Substitutions in a nanobody directed at a DUF7684 domain-containing protein

The target is a DUF7684 domain-containing protein from Pseudomonadota: MKKIVLLSNKKYSAESEDFLLSLINQGCELICFVGLDCESWEEAMDELAIGDGSNPKYITTTSHPAESLDEVINMAKHMKTGGSNNINVIEV

The starting nanobody, numbered sequentially along its chain, is: QVQLQESGGGLVMTGGSLRLSCAVSGRTSSIKTVAWFRQAPGKEREFVSGMSWDGSSTYSADSVKDRFTISRDKTKNTVYLQMNSLKPEDTAVYYCAAVGVLLRNDPGDYLLYLYWGQGTQVTVSS

Predicted structure:
Amino acid sequence: MKKIVLLSNKKYSAESEDFLLSLINQGCELICFVGLDCESWEEAMDELAIGDGSNPKYITTTSHPAESLDEVINMAKHMKTGGSNNINVIEV
Amino acid sequence: QVQLQESGGGLVMTGGSLRLSCAVSGRTSSIKTVAWFRQAPGKEREFVSGMSWDGSSTYSADSVKDRFTISRDKTKNTVYLQMNSLKPEDTAVYYCAAVGVLLRNDPGDYLLYLYWGQGTQVTVSS
């Protein structure tokens, strides 16, 4: 679970916080947000990765308000991570 | 905020059938995917069968796709796994799992599931 592309169909809200935290805690290295409100989803992920600042998690986040899901998947394949090129595609 | 409770496990002879149930409670409106996983001693947890909460998609591991059927009772918030033609290799603890997202390309990655039951033992004897 190193690379994730998350397609959002709804605005970010706190109800998604536990899921994003689970991705961070399991060692996600890259998450690319695409779709509705994706910039807010990215911002929320960044804030969760920092937490209170005492033990920040290093995760690369991107958001793609003008790109298709397939374009973002292709871009994620070329971004550097610690090993696996497997990409999980998730829709919210 | 979502609780899962499995039931229906037990001892069954080879060739027999069992139906597992998973009672889902709490904020069930937040669930988008539900699945059954199993874990035999000394092995990793493996995907058995999963479905979208609305019932539009189902998926099963190749080893069980002709024998096991996942389904859901929309009125009771209960998920079922019908297991037919059981084999000793099906012996495991079976877990119900759920998550609030749709899994487009890998419903079998157990690390993506946020809510888990405690498991129910299925033992298939020869």

All structures and binding effects described here are computed predictions, and experiments might show something different.

The first variant combines V101W and L112S in the nanobody's CDR3 loop, and it ranks far lower than the starting design. Binder Val101 originally sits against a hydrophobic patch formed by the target's helical Phe19 and strand residues Ile90 and Val92, while binder Leu112 rests on target Met1 and Asn88. The variant cannot be placed reliably on the target, so its contacts are unknown. Tryptophan may be too large for the patch, or serine too small and polar to replace leucine. The starting design remains the incumbent, the best design so far.

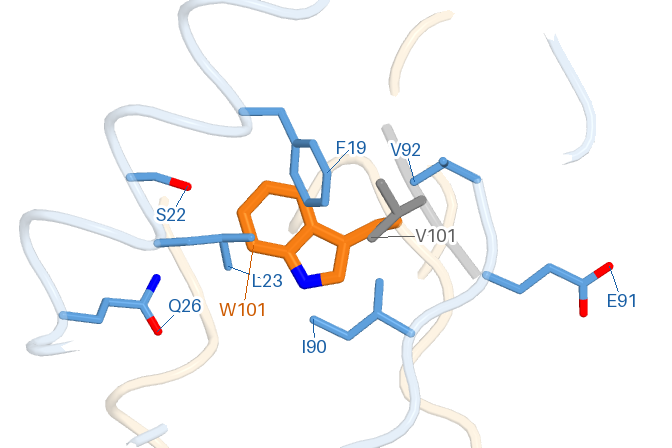
V101W is shown with target Phe19, Ile90 and Val92, with the old side chain in gray, the new one in orange and target residues in blue. In every panel, a dashed line is a polar contact in that particular model; some don't hold up in repeat predictions, and the text doesn't count them.

The pair L111Q and L112Y is predicted to be severely damaging. In the incumbent, binder Leu111 lies against Gln26 on the target helix and hydrogen-bonds to it through the binder backbone, while Leu112 meets target Met1 and Asn88. Glutamine could in principle keep a backbone bond, whereas tyrosine must fit a rigid ring into the space of a leucine. With no dependable structure for the variant, however, neither substitution can be singled out.

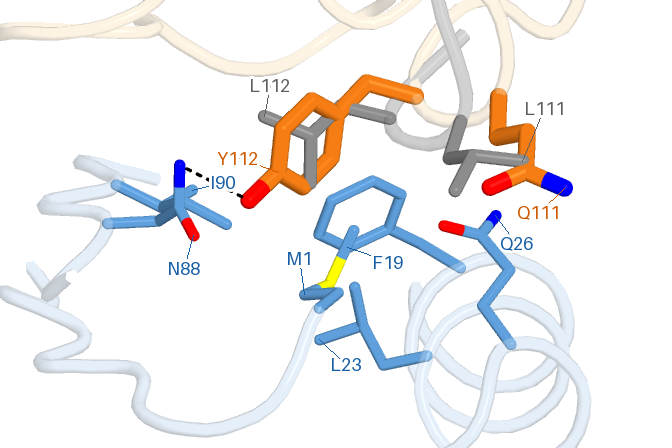
L111Q and L112Y are shown near target Met1, Phe19, Gln26 and Asn88.

With N105L and L114N, the modelled interaction gets much weaker. Binder Asn105 normally hydrogen-bonds to the backbone of target Ile87 and Val89, and binder Leu114 lies against Asp18 and Phe19 on the target helix. A leucine side chain cannot form those hydrogen bonds, and asparagine is a poor nonpolar partner for an aromatic ring. Either mismatch could explain why no convincing complex emerges.

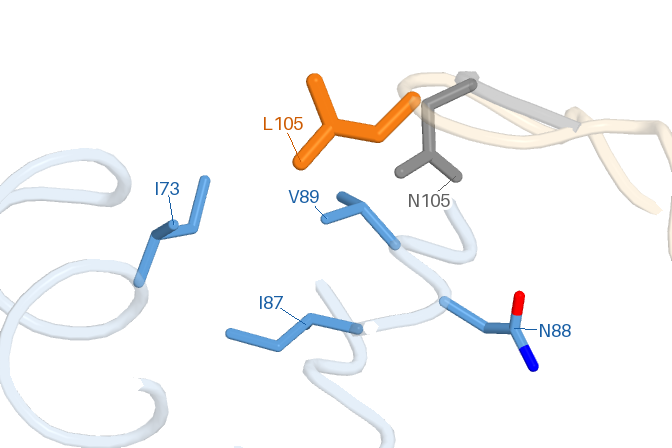
N105L is shown beside target Ile87, Asn88 and Val89.

A variant carrying R104N and N105F ranks far below the incumbent. Binder Arg104 pairs its backbone with that of target Val89 and forms a salt bridge with target Glu91 on the same strand. Asparagine is shorter and uncharged, and phenylalanine at 105 has no polar group to offer the target backbone. The variant's placement is uncertain, but losing both polar side-chain interactions is a plausible cause.

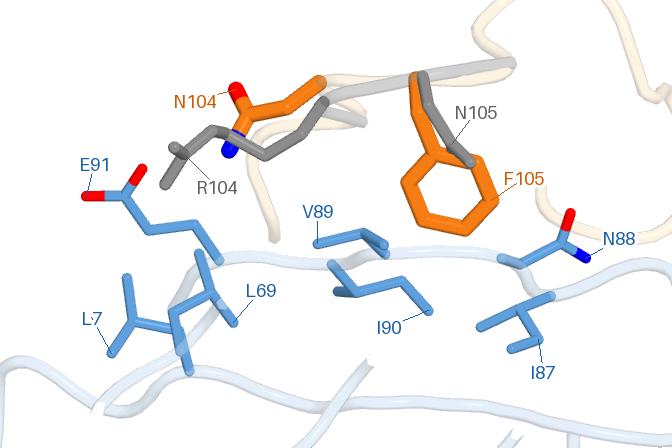
R104N and N105F, with the variant laid onto the earlier design's pose, are shown near target Ile87, Val89 and Glu91.

Together, D109N and L111D are predicted to be advantageous. Binder Asp109 only grazes target Met1 and Asn88, whereas the new Asn109 hydrogen-bonds to Asn88, perhaps because an amide can donate a hydrogen bond as well as accept one. Binder Asp111 keeps both the backbone bond and the packing that leucine had with target Gln26, which suggests that this position does not need a hydrophobic side chain. The gain belongs to the pair, and both substitutions pass into the new incumbent.

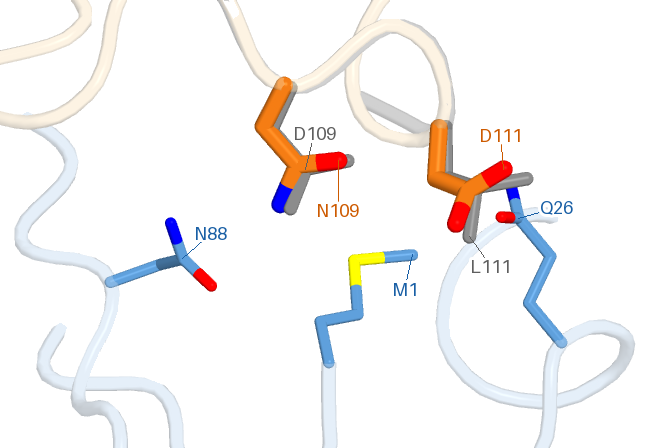
D109N and L111D are shown with target Met1, Gln26 and Asn88.

When G100N is added, the modelled interaction gets stronger. Binder Gly100 has no persistent contact with the target, but Asn100 hydrogen-bonds to the backbone of Glu15 in the target helix. Because this substitution is made alone, it can take the credit. The added bond is the likeliest reason, although replacing a flexible glycine may also steady the loop. Asn100 is carried forward with Asn109 and Asp111.

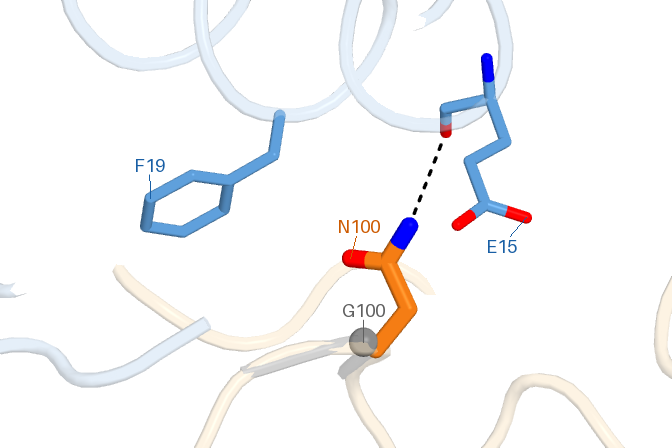
G100N is shown next to target Glu15 and Phe19.

The combination of D106T and L112V ranks far lower. In the current incumbent, binder Asp106 hydrogen-bonds to target Asn88, and binder Leu112 fits against target Met1, Asn88 and Ile90. Threonine and valine both branch close to the backbone and reach less far than the residues they replace, so either might fall short of its partners. No reliable arrangement of the complex is available to check this.

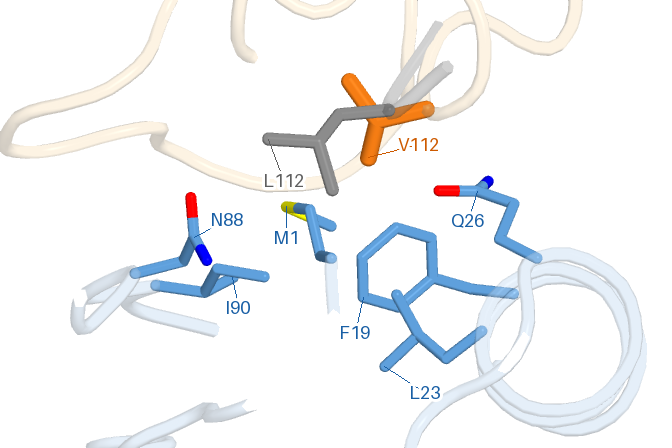
L112V is shown among target Met1, Phe19, Asn88 and Ile90.

Introducing L102Y with L114R is predicted to be strongly damaging. Binder Tyr102 behaves much like the leucine before it, lying against target Glu91 and keeping the hydrogen bond between their backbones. Binder Arg114 still touches target Asp18 but gives up leucine's contact with Phe19, and the bond from binder Asn100 to target Glu15 also disappears. These losses point toward position 114, although the pair does not isolate it. A positive charge beside the target's Asp18 is evidently not enough to compensate.

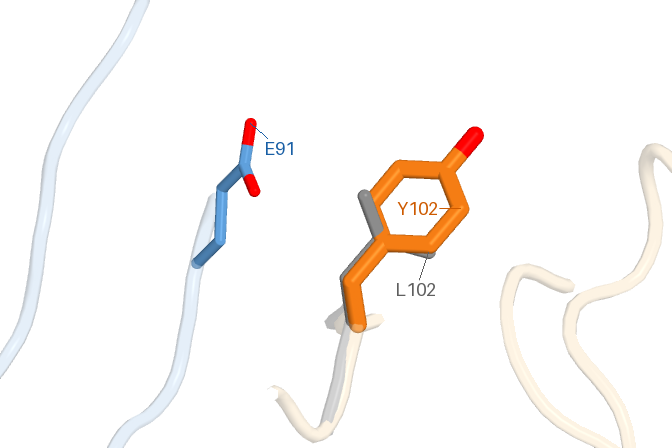
L102Y is shown alongside target Glu91.

The single substitution D106F makes the modelled interaction much weaker. It replaces the binder carboxylate that hydrogen-bonds to target Asn88 with a bulky nonpolar ring, and the nanobody no longer has a well-defined position on the target. Position 106 therefore matters in its own right, though the cause could be the lost bond, crowding by the ring or a change in loop shape.

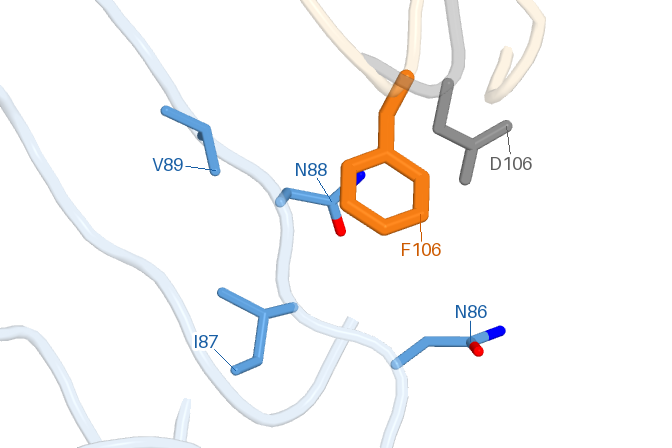
D106F, with the variant superimposed on the earlier design's pose, is shown near target Asn86, Ile87, Asn88 and Val89.

Y110E is predicted to be tolerated, ranking about level with the incumbent. Neither the binder's original Tyr110 nor the new Glu110 keeps up a contact with the target, which probably explains why exchanging an aromatic ring for a negative charge matters so little. The substitution brings no clear benefit and is not retained.

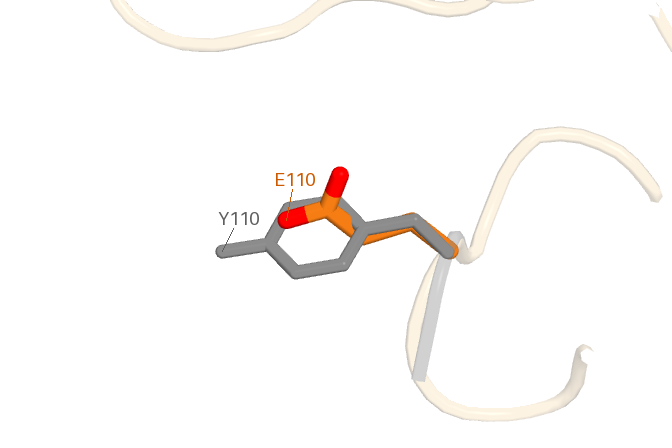
Y110E is shown with no target residue close enough to be drawn.

On its own, L112V ranks far below the incumbent. Binder Leu112 reaches target Met1, Asn88 and Ile90, and with valine in its place no trustworthy complex is obtained. Both side chains are hydrophobic, so the likely requirement is leucine's length and shape. This substitution would suffice to explain the earlier result for D106T with L112V, leaving the effect of that threonine unknown.

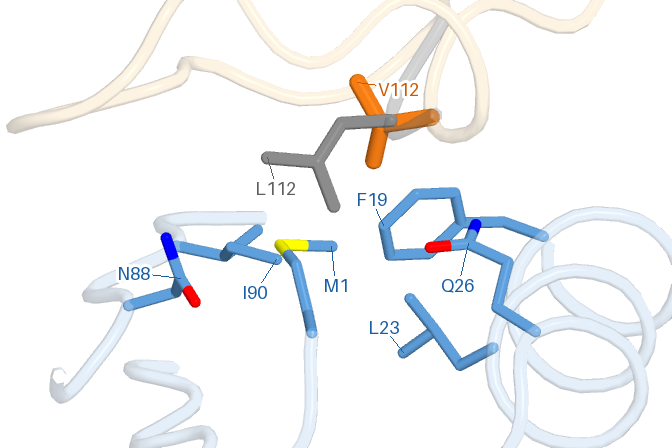
L112V is shown with target Met1, Phe19, Leu23, Gln26, Asn88 and Ile90.

Pairing R104V with L112V is predicted to be highly damaging. Binder Val104 keeps the backbone bond and packing with target Val89 but loses arginine's salt bridge and other contact with Glu91. Binder Val112 touches target Met1 and Phe19 and no longer meets Asn88 or Ile90. Elsewhere, binder Asn109 gains contact with target Met1, while binder Asn100 and Leu114 lose target Glu15 and Asp18, respectively, suggesting a shift across the loop. Since L112V is already very costly alone, the price of the salt bridge cannot be read from this variant.

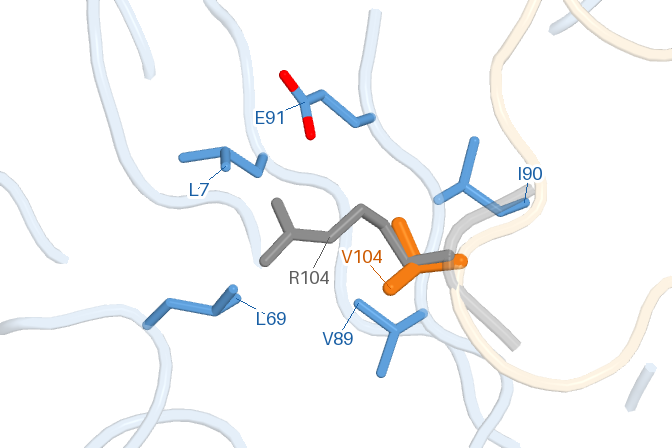
R104V is shown near target Leu7, Leu69, Val89 and Glu91.

The modelled interaction gets much weaker with N109Q and L114Q. In the present incumbent, binder Asn109 only brushes target Met1 and Asn88, so its earlier hydrogen bond is not a constant feature. Binder Leu114 is more firmly engaged, against target Asp18 and Phe19. A polar glutamine at 114 is thus the more likely culprit, but the variant yields no dependable structure and the two effects remain entangled.

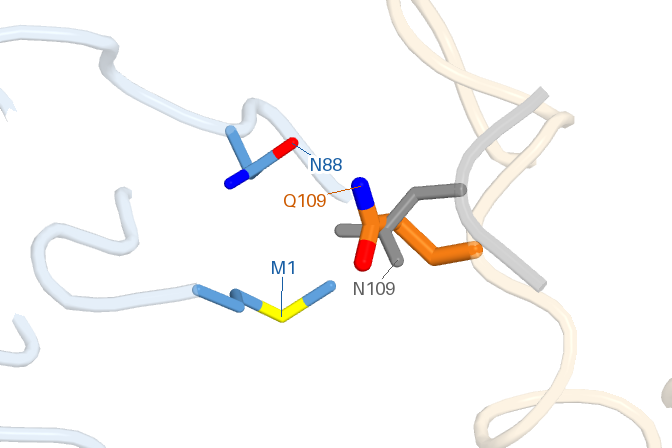
N109Q is shown beside target Met1 and Asn88.

A variant with only L114V ranks far lower. Where binder Leu114 sits against target Asp18 and Phe19, the shorter valine makes just glancing contact with Phe19 and Ser22. This isolates position 114 as sensitive. As at 112, hydrophobicity seems insufficient unless the side chain also reaches the target surface.

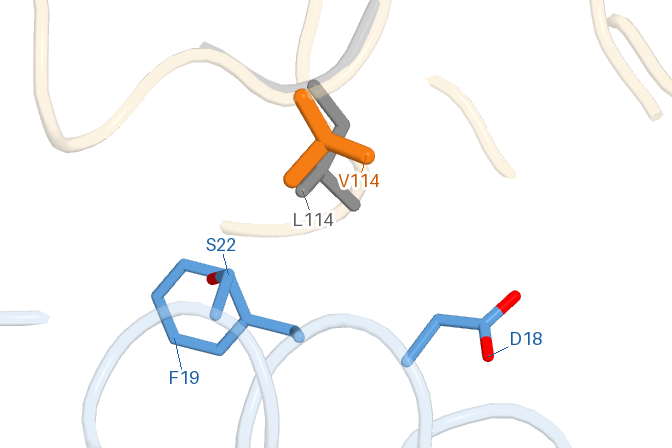
L114V is shown with target Asp18, Phe19 and Ser22.

The variant combining L102I and L103S ranks higher than the incumbent. Binder Ile102 preserves the backbone hydrogen bond with target Glu91, though without leucine's packing against that residue. Binder Ser103, like the leucine it replaces, only skims target Val89 and Ile90, and binder Leu112 loses its contact with target Asn88. These contacts do not explain the gain. Isoleucine's preference for an extended backbone might help the strand pairing, but that is conjecture. Both substitutions are kept.

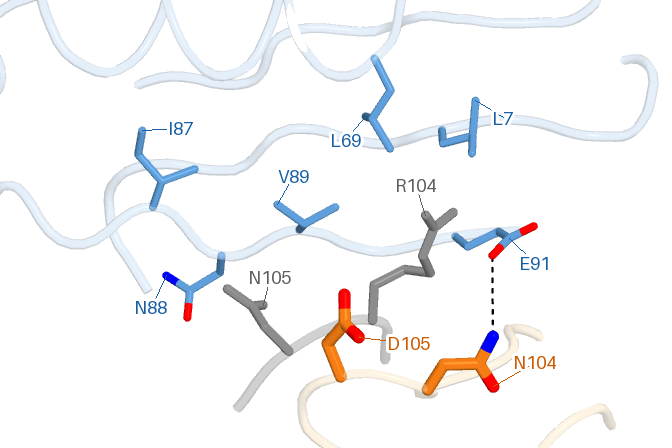
R104N and N105D, a separate variant, are shown near target Ile87, Asn88, Val89 and Glu91.

That variant, R104N with N105D, comes just before L102I and L103S in the series, and it is predicted to be severely damaging relative to the incumbent that lacks them. Binder Asn104 cannot reproduce arginine's salt bridge with target Glu91. Binder Asp105 resembles asparagine in shape but lacks the amide that can donate hydrogen bonds to the backbone of target Ile87 and Val89. The loop also becomes more negative near an acidic target residue. Any of these changes might contribute, but the variant cannot be placed reliably, and neither substitution is carried into the design with L102I and L103S.

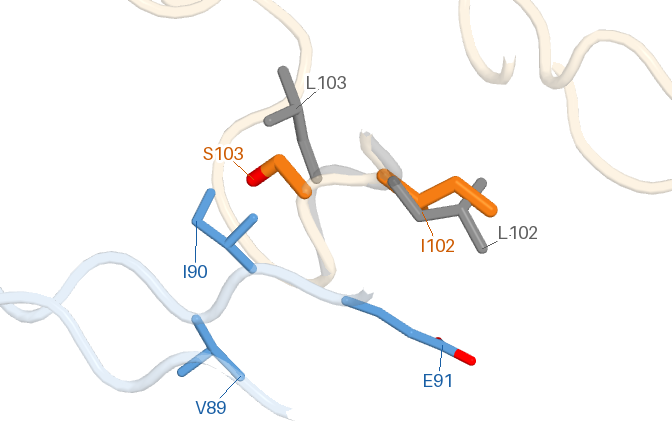
L102I and L103S are shown along target Val89, Ile90 and Glu91.

The best design overall carries G100N, L102I, L103S, D109N and L111D. It ranks far higher than the starting nanobody, and its interface is predicted with confidence. Its sequence is: QVQLQESGGGLVMTGGSLRLSCAVSGRTSSIKTVAWFRQAPGKEREFVSGMSWDGSSTYSADSVKDRFTISRDKTKNTVYLQMNSLKPEDTAVYYCAAVNVISRNDPGNYDLYLYWGQGTQVTVSS

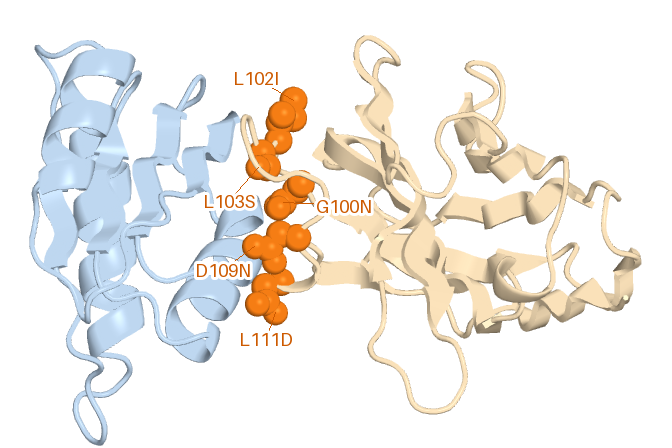
The whole final complex is shown with the target in pale blue, the binder in pale orange and the side chains that differ from the start as orange spheres.

The predictions favor a CDR3 that pairs with the target's strand while covering the neighboring helix. Along the strand, the backbones of binder positions 102 and 104 bond to target Glu91 and Val89. The preferred side chains here are a long, positive Arg104 for target Glu91, an amide at 105 for the backbone of target Ile87 and Val89, and a small, polar Asp106 near target Asn88. The evidence for 104 and 105 comes only from paired substitutions. Around target Phe19, the predictions favor aliphatic side chains of the proper size: binder Val99, Val101, Leu112 and Leu114, with Val101 also reaching target Ile90 and Val92.

Polar residues are favored at the margins, most clearly binder Asn100 for the backbone of target Glu15. Binder Asn109 with Asp111, and Ile102 with Ser103, are favored as pairs, and position 110 accepts glutamate. The clearest changes to avoid are shortening Leu112 or Leu114 to valine and placing phenylalanine at 106. The paired results also caution against a bulky ring at 101 or 112, polar replacements for either of those leucines, and removing the charge at 104 or the amide at 105.